# A nanobody against an Ancylobacter DUF3572 family protein

Target, a DUF3572 family protein from Ancylobacter (possibly one domain of it): MLDPRPINRDRAEWIAIAVLGSIAKDPSRLERFLTVTGIAPRAVRVLADDERFLAGVVDYVAEDPALVAIILSELSLHPADLSMAQYALRKPKREEPSSNVVRLPIPPRRVK

Starting nanobody (VHH): QVQLVESGGGLVQAGGSLRLSCGASGTFFDIGYVGWYRQASGKQRELVASIMSDGSTDYADSVKGRFTISRDNAKNTVYLQMNSLKPEDTAVYYCKAYILYDGEFGAYWGQGTQVTVSS

Co-folded model of the target and the binder:
């Protein structure tokens, strides 16, 4: 059974890419991001569409209310959109356990 | 995988000193922000001191002049020197860092180290 969440993850990723773009387009925001995180600028370009990186970008923004307000306004997003993106990107993808033994794991599947 | 480990906590008399250390098992030299936080029993966790990649520091008003944050790149370690300790400094102290490792980016927290200041 495939996970029904793919549609939310696609939107979450789209939001996160837009959030990163909003940071990167403004020199002051980008400089602070790089200084706070210690990330090399080239690593940002290489990882710009990597979900694990993007999850961290959304988390970084979510910890700064002033930055949240600016980014939500610029992207015409609601606070719930950012919260959804944060949640969706940190939720593990379900890997096919295919055929493996099935015990009662929590996140996937048929449970009891 | 990256783990932050705090050390240096313990029991000390008021007016004494302790030095906390925060180290990471991976590459730590290119990490920008490192912050020390504390949580006293029944209270919210609060930022105590922070240091950026450019060496700039910030301190909570309650610890200015008594606590000093520093980093030692040769040891891949961040320190919190705590002098003139008061009973109200009693708390569990945590370090937090933003880390990019093997493509994964996030904030990492240590497990905490207890500091207890007796009168």

The site on the target was mostly helical, taking in R32 to T37, L47, R52, F53, G56, V57, D59, Y60, E63 and R90, with G38, I39 and D50 in loops. It offered nonpolar side chains alongside both acidic and basic ones. Residues are numbered sequentially along each chain, not by an antibody scheme. All structures and binding effects described here were predicted, and none was measured.

Each design was made from the running best and compared with it. Every swap is in the binder.

## Around target residues T35 to G38

The first design combined S53M in CDR2 with G106A in CDR3, and the modelled interaction got weaker. The binder's S53 had hydrogen-bonded to the backbone of target T35, while its G106 had only grazed target R90. Methionine lacks serine's hydroxyl, and alanine restricts the backbone more than glycine, so either swap could have been responsible. The variant had no reliable pose in which to check, and the starting design remained the running best.

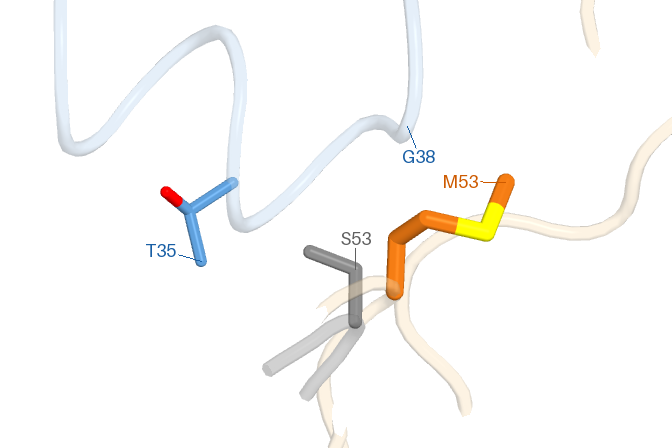
S53M near target T35 and G38, with the old side chain in gray, the new one in orange and target residues in blue, as in all the close-ups. The close-ups each come from a single predicted structure, whose polar contacts are dashed; the discussion ignores those that don't recur across predictions.

Y33D, in CDR1, made the nanobody far less likely to bind, by the model. The binder's Y33 had rested against target V36 and shared a backbone-to-backbone hydrogen bond with it. Aspartate can in principle keep such a bond, yet the model could no longer place the binder with confidence. A short, charged side chain was probably a poor substitute for a ring covering a nonpolar valine.

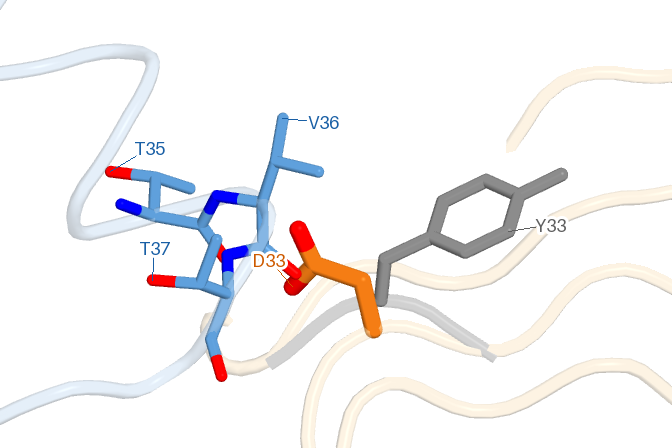
Y33D beside target T35, V36 and T37, with the variant overlaid on the earlier pose.

A design with G32N in CDR1 and G106I in CDR3 ranked far lower. Both binder glycines had made only faint contact, G32 with target V36, T37 and G38, and G106 with target R90. Glycine fits tight spaces and adopts backbone angles that other residues resist, so a light contact need not mean spare room. No dependable pose emerged, and the two swaps could not be judged separately.

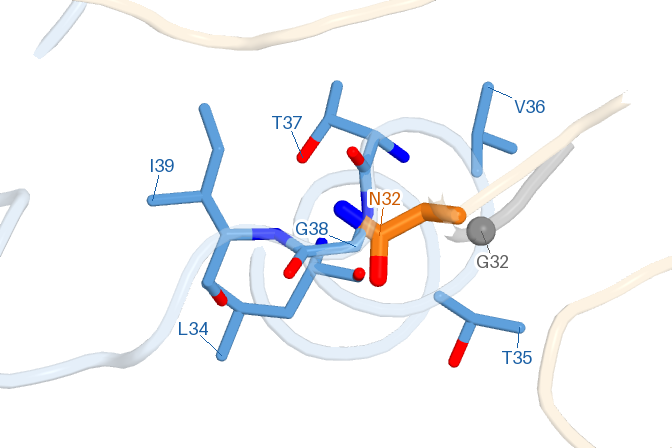
G32N superimposed on the earlier pose, with target residues L34 to I39.

## CDR3 on the helical face

With Y98D, the nanobody was expected to be a much weaker binder. Its Y98, in CDR3, had lain against target V36, T37 and Y60 and hydrogen-bonded to target E63. Aspartate removed the ring and would have brought a negative charge toward that glutamate. Both effects may have contributed, though the variant's placement was too uncertain to show new contacts.

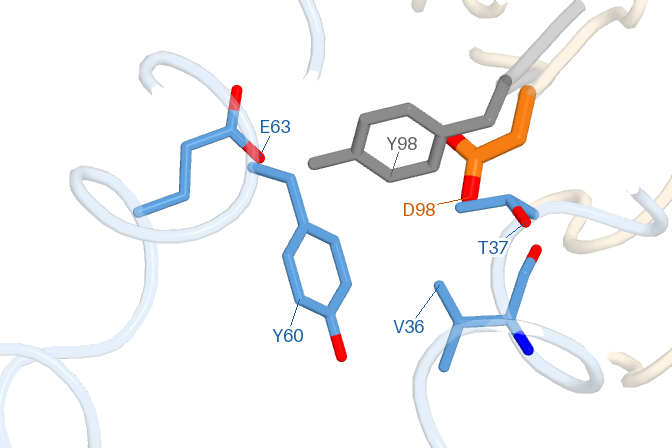
Y98D set onto the earlier pose among target V36, T37, Y60 and E63.

The modelled interaction also got much weaker with F105N. The binder's F105 had sat in a largely nonpolar pocket formed by target F33, T37, I39, F53, G56 and V57, while its backbone hydrogen-bonded to target R90. The asparagine variant found no convincing pose. A small amide would probably fill this pocket poorly, and it would give up water with few polar partners to take its place.

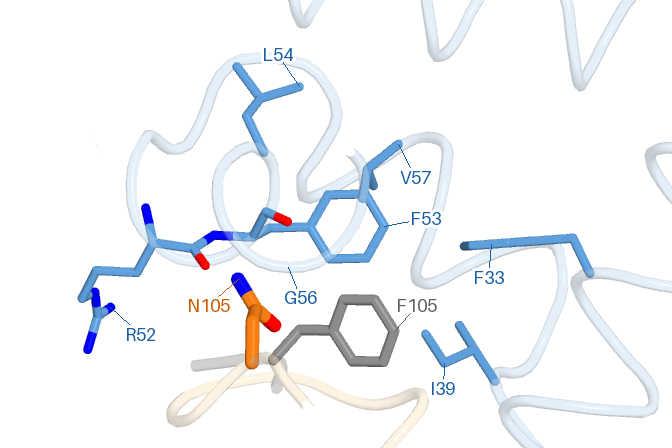
F105N overlaid on the earlier pose, with target F33, I39, R52, F53, L54, G56 and V57.

## CDR1 and CDR3 on either side of target T37

I31V, in CDR1, left the design about as likely to bind as before, by the model. Neither the isoleucine nor the valine held a consistent contact with the target, which may be why removing a methyl group mattered so little. The pose shifted, but the swap was not kept.

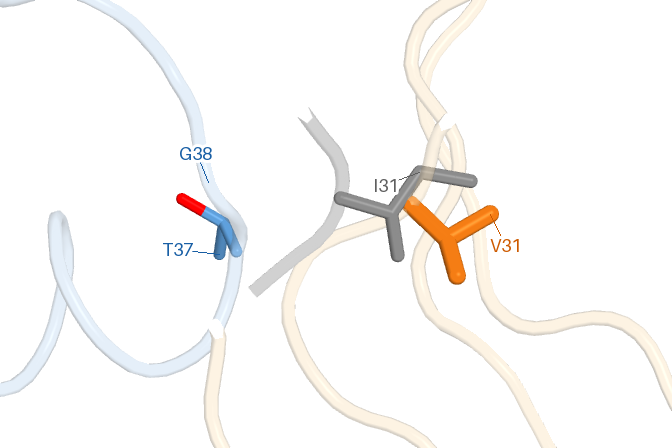
I31V with target T37 and G38.

F105K ranked far lower than the running best. Lysine replaced the binder ring that had nestled among target F33, I39, F53 and their neighbors, and the model settled on no trustworthy arrangement. Although lysine has a long hydrocarbon stem, its charged tip is costly to bury, and target R52 and R90 could have repelled it. Together with the asparagine result, this suggested that the pocket needed a nonpolar occupant.

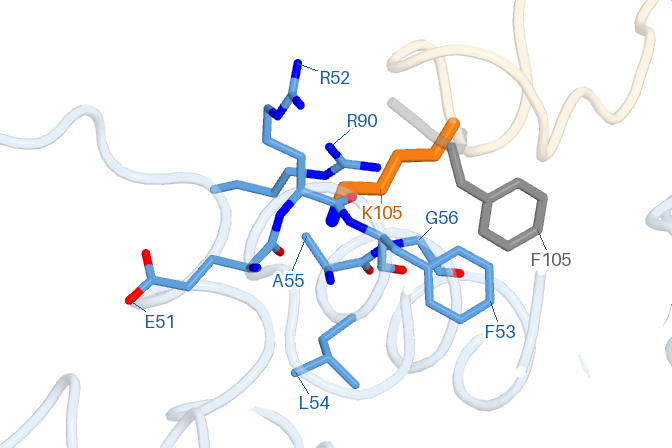
F105K placed on the earlier pose, with target E51 to G56 and R90.

G32I on its own left the nanobody far less likely to bind, by the model. The binder glycine's light contact with target V36, T37 and G38 gave way to a complex with no well-defined pose. This design showed that changing position 32 was enough for a large predicted loss. Like asparagine, isoleucine may have crowded the target or disturbed the shape of CDR1.

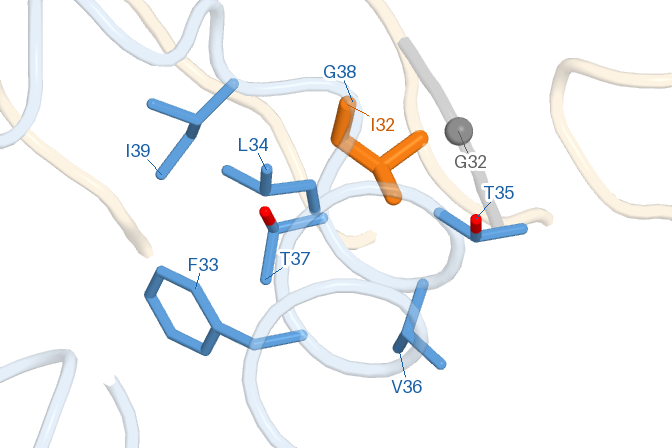
G32I against target F33 to I39, with the variant superimposed on the earlier pose.

Y98R was expected to give a far weaker binder. Arginine might have paired with target E63, the hydrogen-bond partner of the binder's Y98, but no credible pose supported that. Since both charges had now fared badly here, repulsion from E63 could not be the whole explanation. The more likely common cause was the loss of an aromatic surface against target V36 and Y60.

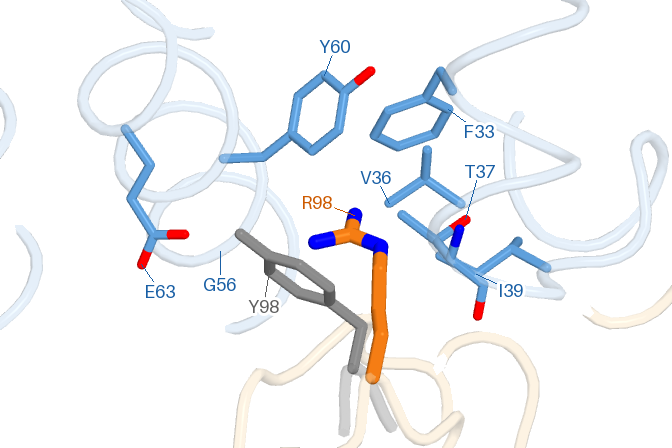
Y98R overlaid on the earlier pose, with target F33, V36, T37, I39, G56, Y60 and E63.

Y33P made the modelled interaction much weaker, and the binder's position became uncertain. Proline has no backbone NH to donate and constrains the chain, either of which could have upset the backbone bond between binder Y33 and target V36. Like aspartate, it also lacked the broad ring that had covered that valine. The starting design was still the running best.

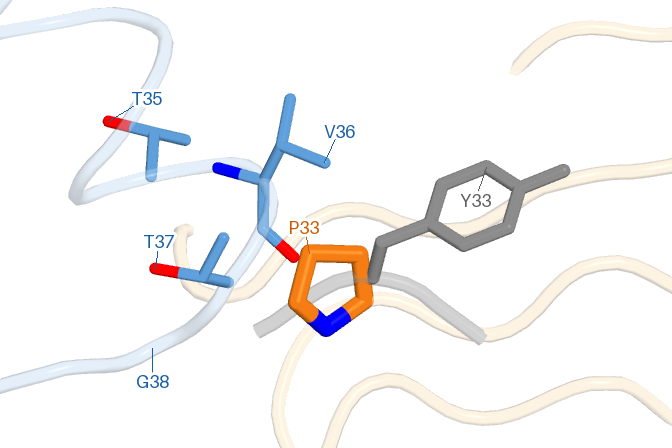
Y33P laid over the earlier pose, next to target T35 to G38.

The design pairing D30N in CDR1 with F105L in CDR3 was far more likely to bind, by the model, and became the running best. The binder's D30 had made no lasting contact, whereas N30 brushed target G38. L105 kept the packing against target F33, T37, I39, F53 and G56, though not the V57 contact or the backbone bond to R90. The pose shifted, and new contacts appeared elsewhere: binder S53 formed a backbone-to-backbone hydrogen bond with target T35, binder D54 leaned on T35, and binder D102 made a salt bridge with target R52.

Leucine preserved the nonpolar character that asparagine and lysine had lacked, and its smaller size may have let the loops seat differently. Neither swap was tested alone, however, so the gain belonged to the pair, and both were carried forward.

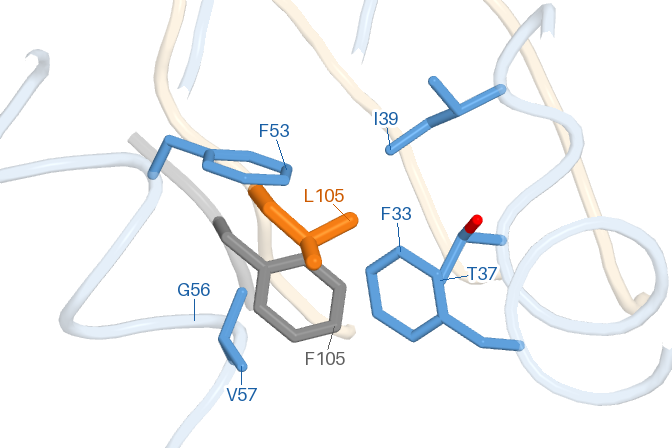
F105L among target F33, T37, I39, F53, G56 and V57, with the old binder overlaid on the new pose.

## CDR2 and the target's T35 edge

Two CDR2 swaps together, D54S and D58Y, ranked lower than the new running best. The binder's D54 had packed against target T35, but S54 scarcely reached it, and the neighboring S53 lost its backbone-to-backbone bond with T35. Binder position 58 had no persistent contact as either aspartate or tyrosine. A looser hold on T35 was a plausible cause, though it could not be assigned to one swap. Neither was kept.

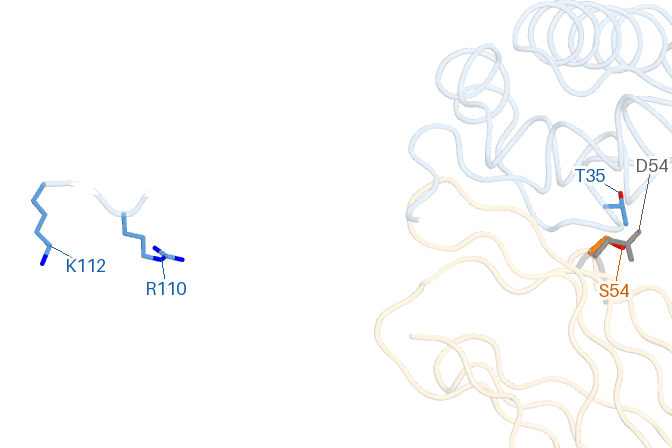
D54S with target T35, R110 and K112.

With S50I, at the base of CDR2, the nanobody was expected to be a much weaker binder. Its S50 had no regular contact with the target, and the variant could not be placed reliably, so the contacts did not explain the loss. A bulky, branched side chain may have disturbed the nanobody's own packing beneath its loops.

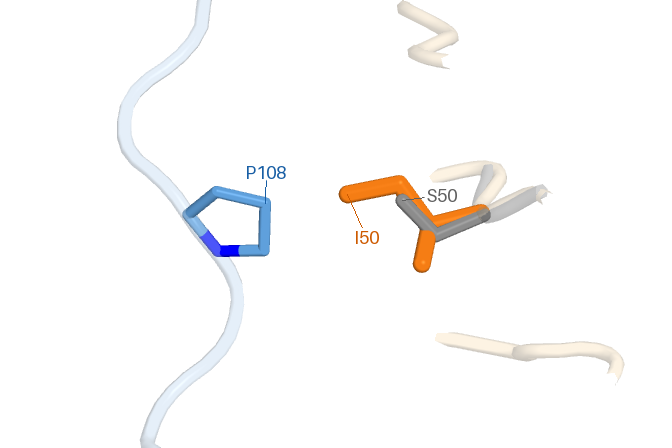
S50I and target P108, with the variant set onto the earlier pose.

The modelled interaction got weaker with D54W. Tryptophan at this binder position still packed against target T35, as aspartate had, but the pose moved. The large ring found no additional partner, and accommodating it may have disturbed the fit elsewhere. The binder kept D54.

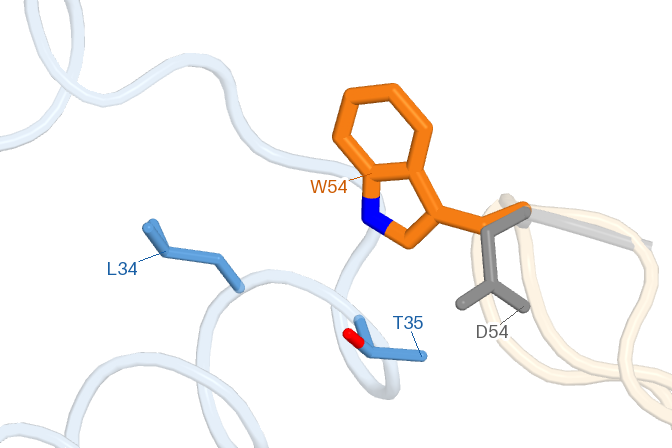
D54W beside target L34 and T35, with the old binder superimposed on the new pose.

D58A ranked higher and became the running best. Neither residue at binder position 58 touched the target consistently, and binder D54 even lost its packing against target T35, so the contacts offered no explanation. Removing a negative charge might have helped indirectly, although tyrosine had also removed it in a pair that ranked lower. The result also showed that packing between D54 and T35 was not essential to the predicted interaction.

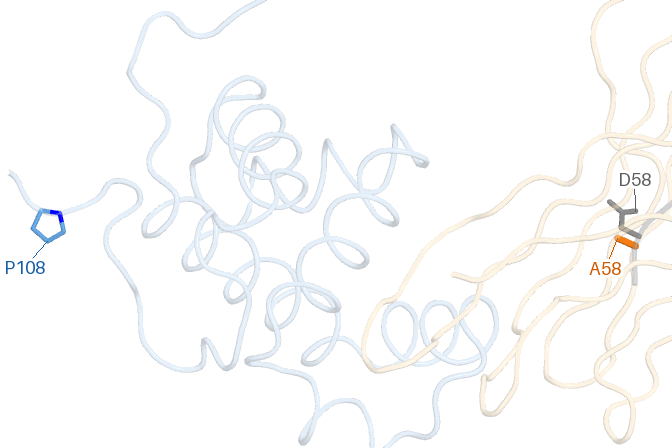
D58A with target P108.

## CDR3 beside target Y60 and E63

Y98W was expected to make a stronger binder, and it joined the running best. In the preceding design, binder Y98 had packed against target V36 and Y60 and hydrogen-bonded to E63. W98 gave up that bond but kept V36 and Y60 and extended its packing to target D59 and E63. Binder L105 also gained a backbone-to-backbone hydrogen bond with target R52. Read alongside aspartate and arginine, this suggested that a broad aromatic face mattered more here than a polar link to E63.

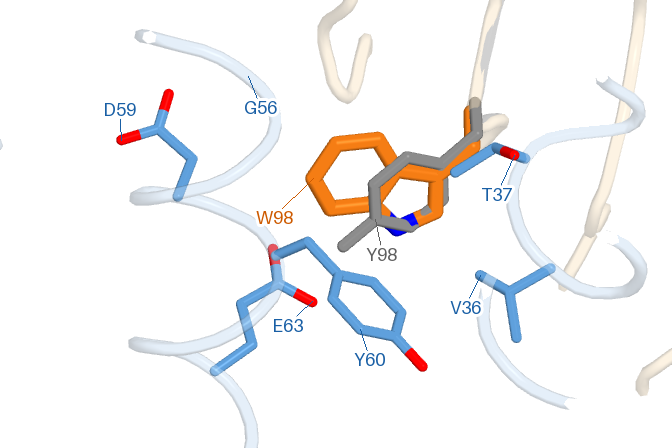
Y98W among target V36, T37, G56, D59, Y60 and E63, with the old binder overlaid on the new pose.

## The resulting complex

The best design overall carried D30N, D58A, Y98W and F105L. It ranked far higher than the start, and its interface was predicted with confidence.

Final nanobody: QVQLVESGGGLVQAGGSLRLSCGASGTFFNIGYVGWYRQASGKQRELVASIMSDGSTAYADSVKGRFTISRDNAKNTVYLQMNSLKPEDTAVYYCKAWILYDGELGAYWGQGTQVTVSS

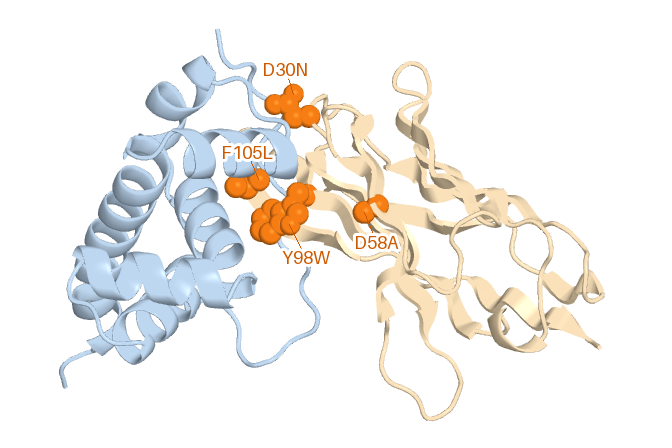
The whole final complex, with the target in pale blue, the binder in pale orange and side chains that differ from the start as orange spheres.

## What this target wants from a binder

The predictions favor an interface built on nonpolar CDR3 side chains. Binder position 105 needs a hydrophobic residue for the pocket of target F33, T37, I39, F53 and G56, and leucine served best, though only tested alongside N30. Position 98 needs a large aromatic ring over target V36 and Y60, with tryptophan preferred to tyrosine. Binder L100, never varied, adds packing against target I39 and L47.

In the other loops, the models favor keeping binder G32 and Y33, the latter for its packing and backbone bond with target V36. Binder M52 covers target T35 and V36, and S53 hydrogen-bonds to the T35 backbone. Polar contacts complete the modelled interface: binder K96 pairs with target E63 and binder E104 with target R90, while the CDR3 backbone bonds to target R52, F53 and R90. Apart from S53 and L105, the residues making these links were never swapped.

The predictions argue against charge at binder positions 98 and 105, a small polar residue at 105, aspartate or proline at 33, and added bulk at 32, 50 or 54. They favor alanine over aspartate at 58, for reasons the contacts leave open.